Fitting a helical minibinder to a phage tail collar domain

A binder for this site has to cover exposed hydrocarbon while satisfying the polar groups scattered through it. The target, a phage tail collar domain-containing protein from Rhodospirillales, presents aliphatic and aromatic side chains on a helical stretch and nearby loops, mixed with free backbone groups, a glutamate and an arginine. Burying the oily groups is favorable, but a polar group that gives up its water needs a new partner.

Target sequence: MDVYIGEIRLFSYARLPLGWLPADGRRLSVNHFIALFSLIGTTYGGDGEKEFALPTLESPAPGLQYCIAVGGVFPRLQD

Starting minibinder, 81 residues: HEIKKVLKAAKKALKAAKTSKKLKKLFRKYGKKLRKALAKNDSPEAKEKAINEFIKMMYKAVEKRPELRDVFLEVAADLLN

Computed backbone of the complex, before any changes:
């Protein structure tokens, strides 16, 4: 039931759920997406002060795109 | 409420950082700043700003220390969940 921030899932291009963004390398505000920033930092770019970048993942098939969860539960590495 | 989350996170961070004087100093410094900001400020926006600054400083302090990444993520989970 819960969505975990930083999850990668495949969605139809036409139906992007609330709380997800395309994994298309766009830059996000560190202050507005602090939870995701904590998880991926500047691994994919950005200065880590104002901005960081999402991963860029190619679509595996027409009409589909990879998306990353930007809202939800903050994951823990181990129980 | 939020102050309890901060105290719990700081205790975990200090316990994990016991072998590094520099990291202990950073956690104490920025943890104190966060607790002071949360105690005196009622605005949800100001509380969010203080938490964001703490996480940004913690990320910078540990980003090149893979042995401390798990501690950082646990602290972030305590603060953001």
């Amino acid at each position: 039931m819960d969505v975990y921030i930083g999850e990668i899932r495949l969605f139809s291009y036409a139906r992007l759920p609330l709380g997800w963004l395309p994994a298309d390398g766009r830059r996000l505000s560190v202050n507005h997406f602090i939870a995701l920033f904590s998880l991926i930092g500047t691994t994919y770019g950005g200065d880590g002060e104002k901005e960081f970048a999402l991963p860029t993942l190619e679509s595996p098939a027409p009409g589909l795109q990879y998306c990353i969860a930007v809202g939800g539960v903050f994951p823990r590495l181990q129980d | 409420h939020e102050i309890k989350k901060v105290l719990k996170a700081a205790k975990k961070a200090l316990k994990a950082a016991k072998t590094s004087k520099k990291l202990k100093k950073l956690f104490r410094k920025y943890g104190k700043k966060l607790r002071k900001a949360l105690a005196k400020n009622d605005s949800p926006e100001a509380k969010e700003k203080a938490i964001n600054e703490f996480i940004k400083m913690m990320y910078k302090a540990v980003e090149k220390r893979p042995e401390l990444r798990d501690v950082f993520l646990e602290v972030a989970a305590d603060l953001l969940n």

Every structure and binding outcome described here is a computational prediction rather than a measurement. Target residues are always labeled as such, and all others belong to the binder, which meets the site with helices 3 and 4. Each mutant is made from the current lead and compared with it, beginning with the starting design.

The first mutant combines I55M and Y59F in helix 3, and predicted affinity decreases. In the lead, I55 rests on target I34, while Y59 lies against target F37 and G41 and hydrogen bonds to the backbone of target T42. Phenylalanine lacks the tyrosine hydroxyl, and methionine is more flexible than isoleucine. Either could be costly, but the mutant has no reliable modelled pose to examine.

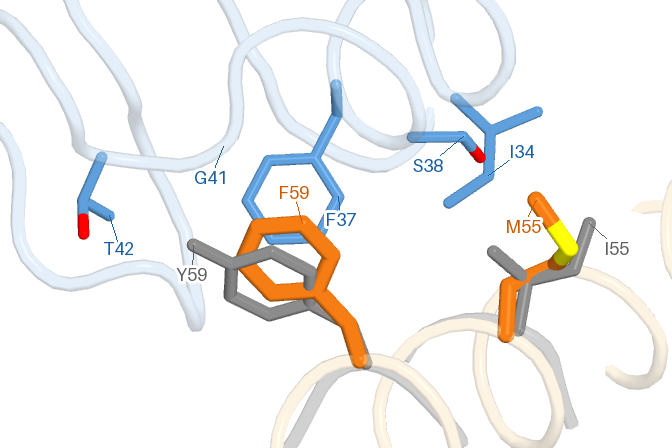
Y59F and I55M are overlaid on the lead's pose near target I34, F37, S38, G41 and T42, with old side chains gray, new ones orange and target residues blue. The close-ups each come from a single predicted structure, whose polar contacts are dashed; the description keeps to bonds found in a majority of the models.

With D70Y in helix 4, predicted affinity decreases. The aspartate sits against target L77, which might seem a good neighbor for an aromatic ring. The mutant cannot be placed with confidence, so the contacts leave the loss unexplained.

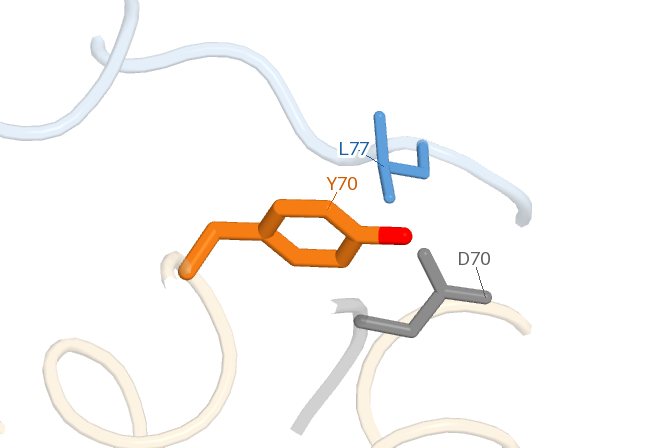
D70Y is overlaid on the lead's pose beside target L77.

Pairing N52Q with N81H decreases predicted affinity sharply. N52, in helix 3, touches target I34 and hydrogen bonds to the backbone of target N31. N81, just beyond helix 4, both touches target F74 and bonds to its backbone. Longer or bulkier side chains may miss these bonds, though the new pose is uncertain and neither change can be singled out.

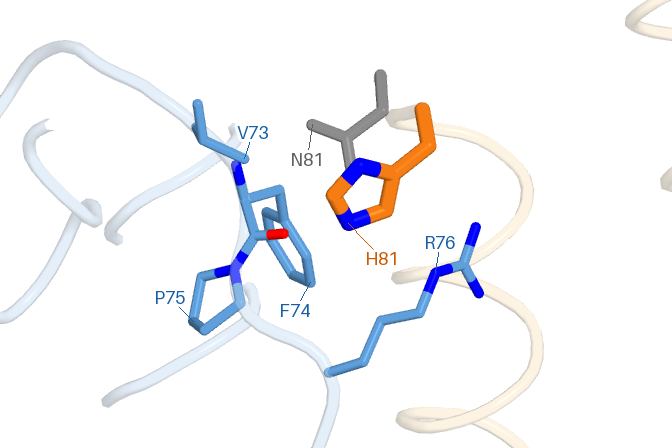
N81H is superimposed on the lead's pose near target V73, F74, P75 and R76.

N81V alone also brings a large decrease in predicted affinity. Valine has no side-chain group that can hydrogen bond to the backbone of target F74. No dependable pose emerges, but the result suggests that the terminal asparagine matters in this lead.

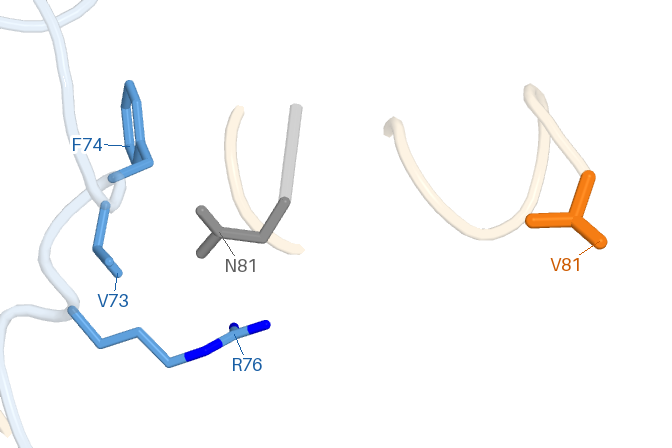
N81V is superimposed on the lead's pose near target V73, F74 and R76.

Predicted affinity decreases with F72I in helix 4. The phenylalanine lies against target S38, and a shorter, branched side chain probably covers that small residue less well than a flat ring. Where the isoleucine sits remains uncertain.

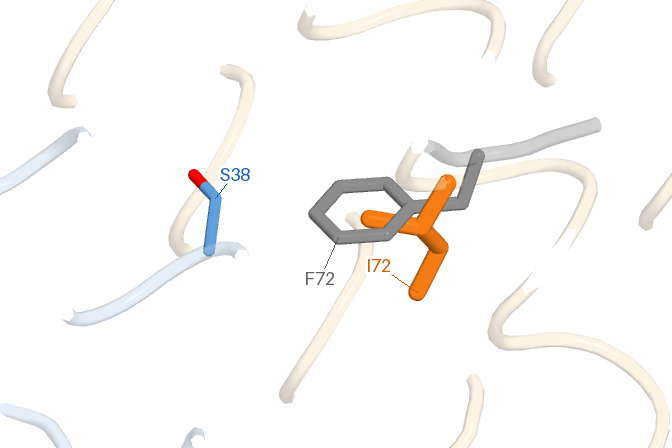
F72I is shown with target S38.

The next mutant carries N52F and Y59N, and its predicted affinity decreases. Position 52 gives up the amide that can bond to the backbone of target N31, while position 59 gives up the ring covering target F37 and G41. With simultaneous changes and no trustworthy pose, the cost cannot be assigned to either.

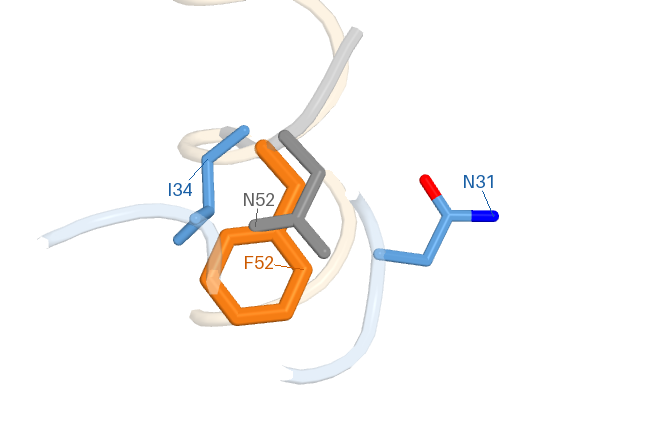
N52F is shown with target N31 and I34.

Together, K60E and L80I decrease predicted affinity. K60, in helix 3, forms a salt bridge with target E49, so a glutamate there would be expected to turn attraction into repulsion. L80, at the end of helix 4, fits against target A35 and F74, where isoleucine would present a different shape. Both explanations are tentative, since the mutant's placement is unresolved.

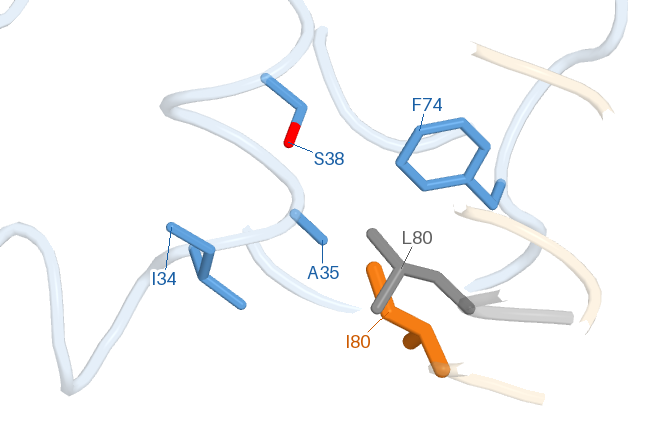
L80I appears among target I34, A35, S38 and F74.

With D78E in helix 4, predicted affinity increases. Both acids form a salt bridge with target R76, and the contacts that differ lie elsewhere. K56 gains a salt bridge with target E49 and leaves target I34, while K12 in helix 1 no longer holds its positive charge near target R76. The longer side chain may let the binder settle with its charges better arranged. This mutant becomes the current lead.

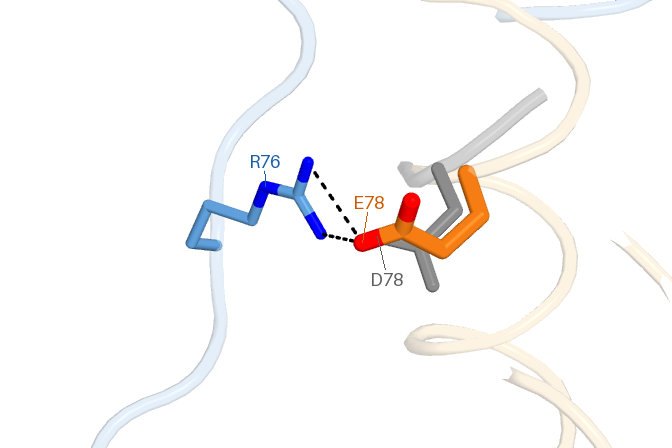
D78E is shown with target R76.

L80S causes a steep decrease in predicted affinity. In this lead, the leucine nestles among target I34, A35 and F74, all nonpolar. The mutant's pose is unreliable, but a small, polar serine would presumably leave much of that patch uncovered.

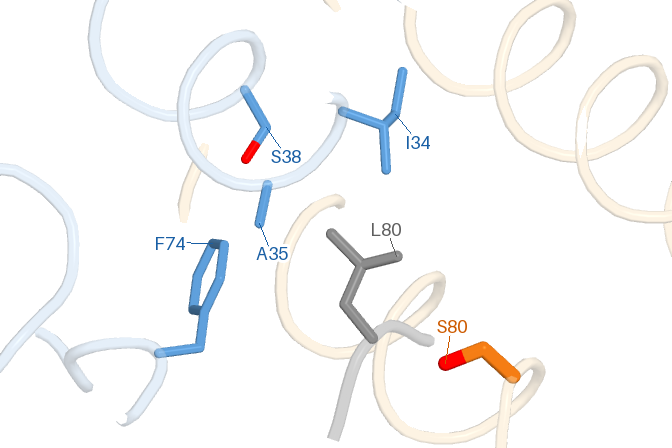
L80S is overlaid on the lead's pose among target I34, A35, S38 and F74.

Predicted affinity increases with K60R. In the current lead, K60 has no persistent contact with the target, whereas R60 forms a salt bridge with target E49. Arginine's longer reach and broad guanidinium group probably make the carboxylate easier to engage. E63 also gains a hydrogen bond to target T42. The lead now carries K60R and D78E.

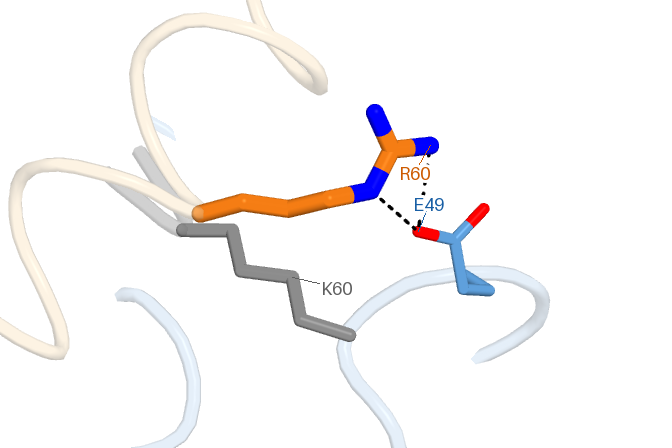
K60R is shown with target E49.

Combining N52I with E78D increases predicted affinity. I52 gives up the hydrogen bond to the backbone of target N31 and instead lies against both target N31 and I34. E78 only grazes target R76 in the lead, and the restored aspartate forms a salt bridge with it, while the bond from E63 to target T42 disappears. Nonpolar packing, charge pairing or both may account for the gain. This mutant becomes the current lead, differing from the start by N52I and K60R.

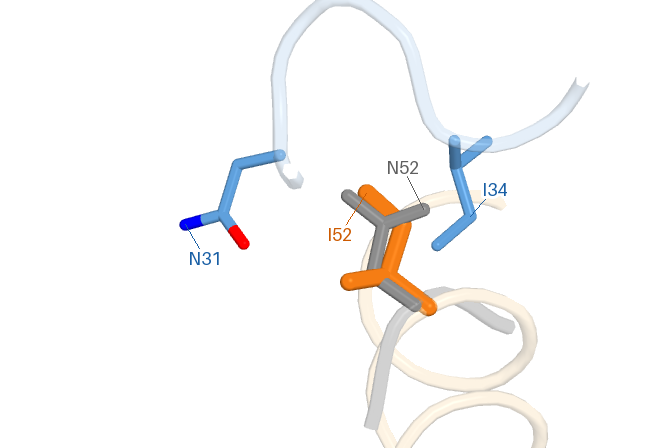
N52I is shown with target N31 and I34.

For L80P, predicted affinity decreases greatly. Proline keeps none of the leucine's hold on target A35 and F74, and its ring may distort the end of the helix. K56 also loses its packing and salt bridge with target E49. New hydrogen bonds, from E63 to target T42 and from the A77 backbone to target R76, apparently do not compensate.

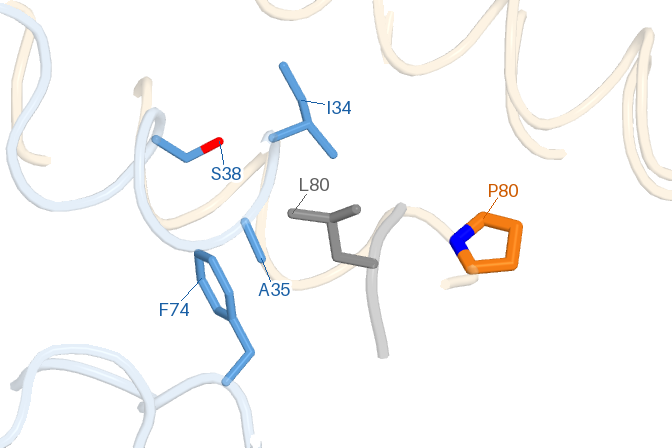
L80P appears among target I34, A35, S38 and F74.

F72Y leaves predicted affinity essentially unchanged. The ring still covers target S38, and the tyrosine adds a hydrogen bond to that residue's backbone. Elsewhere, I55 reaches target F37 and E63 bonds to target T42, but K56 loses its salt bridge with target E49. These shifts may cancel, or the new bond may merely repay the cost of taking a hydroxyl out of water. The lead keeps F72.

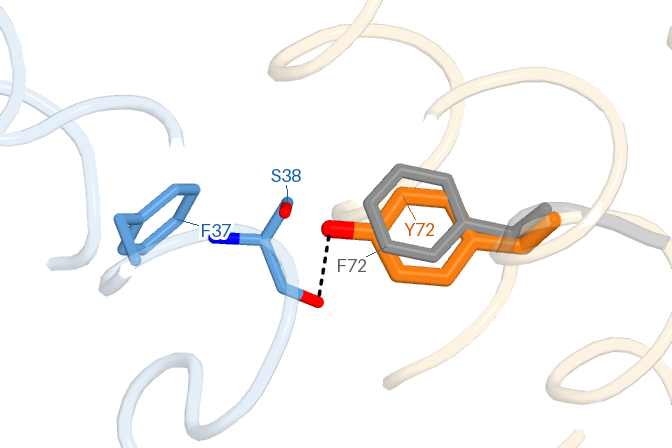
F72Y is shown with target F37 and S38.

R69I, in helix 4, decreases predicted affinity. The arginine hydrogen bonds to the backbone of target L39, whereas isoleucine makes no lasting contact. Although the partner is a leucine, the group it offers here is polar, which likely explains the preference for a long hydrogen bond donor.

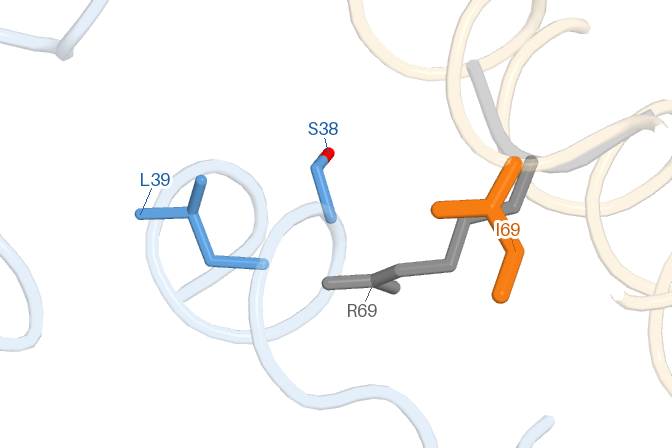
R69I is shown with target S38 and L39.

When L80S is made in the current lead, predicted affinity again decreases sharply. Serine still touches target F74 but no longer reaches target A35. N81 gains contact with target F74, and Y59 loses a hydrogen bond to target T42. The same outcome in two backgrounds supports the inference that this patch needs a sizeable nonpolar side chain.

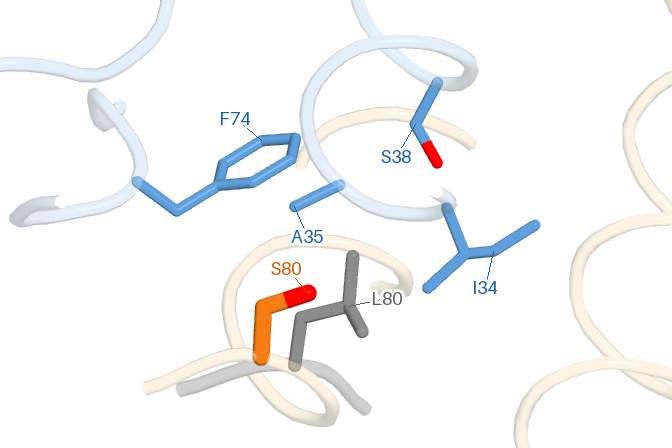
L80S appears among target I34, A35, S38 and F74.

A large decrease in predicted affinity follows F72L. Leucine fails to maintain the contact that phenylalanine makes with target S38. Since isoleucine also fares poorly and tyrosine is tolerated, the position seems to need the reach and flat face of an aromatic ring.

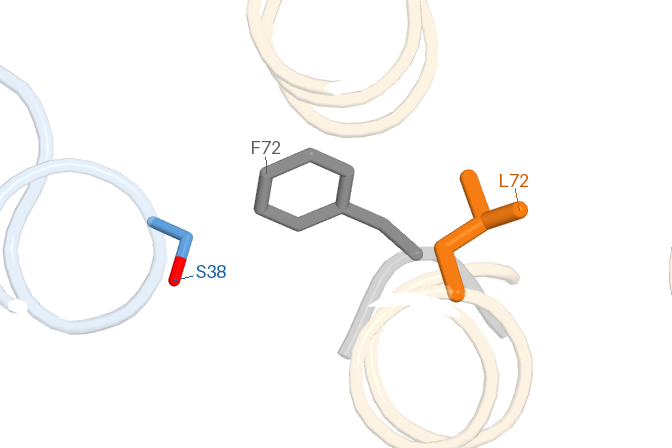
F72L is shown with target S38.

With K56A in helix 3, predicted affinity decreases steeply. The lysine lies along target V30 and E49, hydrogen bonds to target N31 and the backbone of target E49, and pairs with that glutamate's charge. In the mutant, the binder adopts a different pose, in which A56 just brushes target A61. Lysine's hydrocarbon stem and charged tip therefore appear to help fix the binder's orientation.

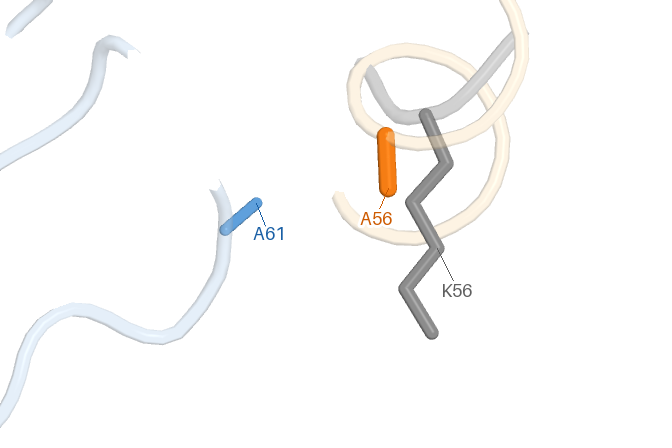
K56A is shown near target A61, with the lead superimposed on the mutant's pose.

Making I55V and R60V together decreases predicted affinity. V55 still rests on target I34, but V60 has no stable contact in place of the salt bridge with target E49. The missing charge pair is the more visible explanation, although the smaller side chain at position 55 may contribute.

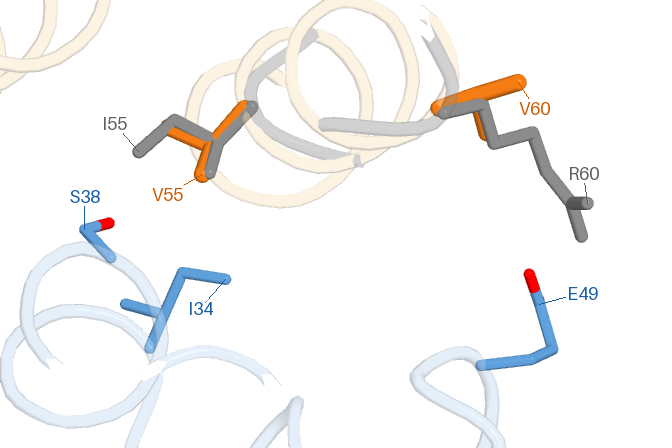
I55V and R60V are shown with target I34, S38 and E49.

The best design in the series is the lead carrying N52I and K60R, with aspartate back at position 78. Its predicted affinity is far higher than that of the start, and its interface is modelled with confidence.

Final sequence: HEIKKVLKAAKKALKAAKTSKKLKKLFRKYGKKLRKALAKNDSPEAKEKAIIEFIKMMYRAVEKRPELRDVFLEVAADLLN

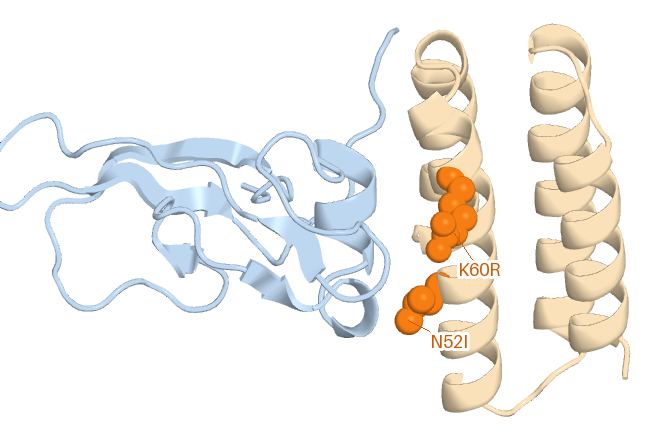
The whole final complex shows the target in pale blue and the binder in pale orange, with the side chains changed by N52I and K60R as orange spheres.

Along helix 3, the predictions favor nonpolar cover for target I34 and positive charge facing target E49. Isoleucines at 52 and 55 provide the cover, although neither position is varied alone. Lysine at 56 ties together target V30, N31 and E49, and arginine serves better than lysine at 60. Tyrosine at 59 spans target F37, G41 and T42, though its replacements are likewise seen only alongside other changes.

Along helix 4, they favor a long donor such as arginine at 69 for the backbone of target L39, an aromatic ring at 72 over target S38, an acid at 78 for target R76, and leucine at 80 against target A35 and F74. L73 and A77 complete the packing but remain untested. The changes to avoid are alanine at 56, isoleucine at 69, tyrosine at 70, aliphatic residues at 72, and serine or proline at 80. It is also prudent to keep the positive charge at 60 and the asparagine at 81, although the evidence for the latter comes only from the starting design.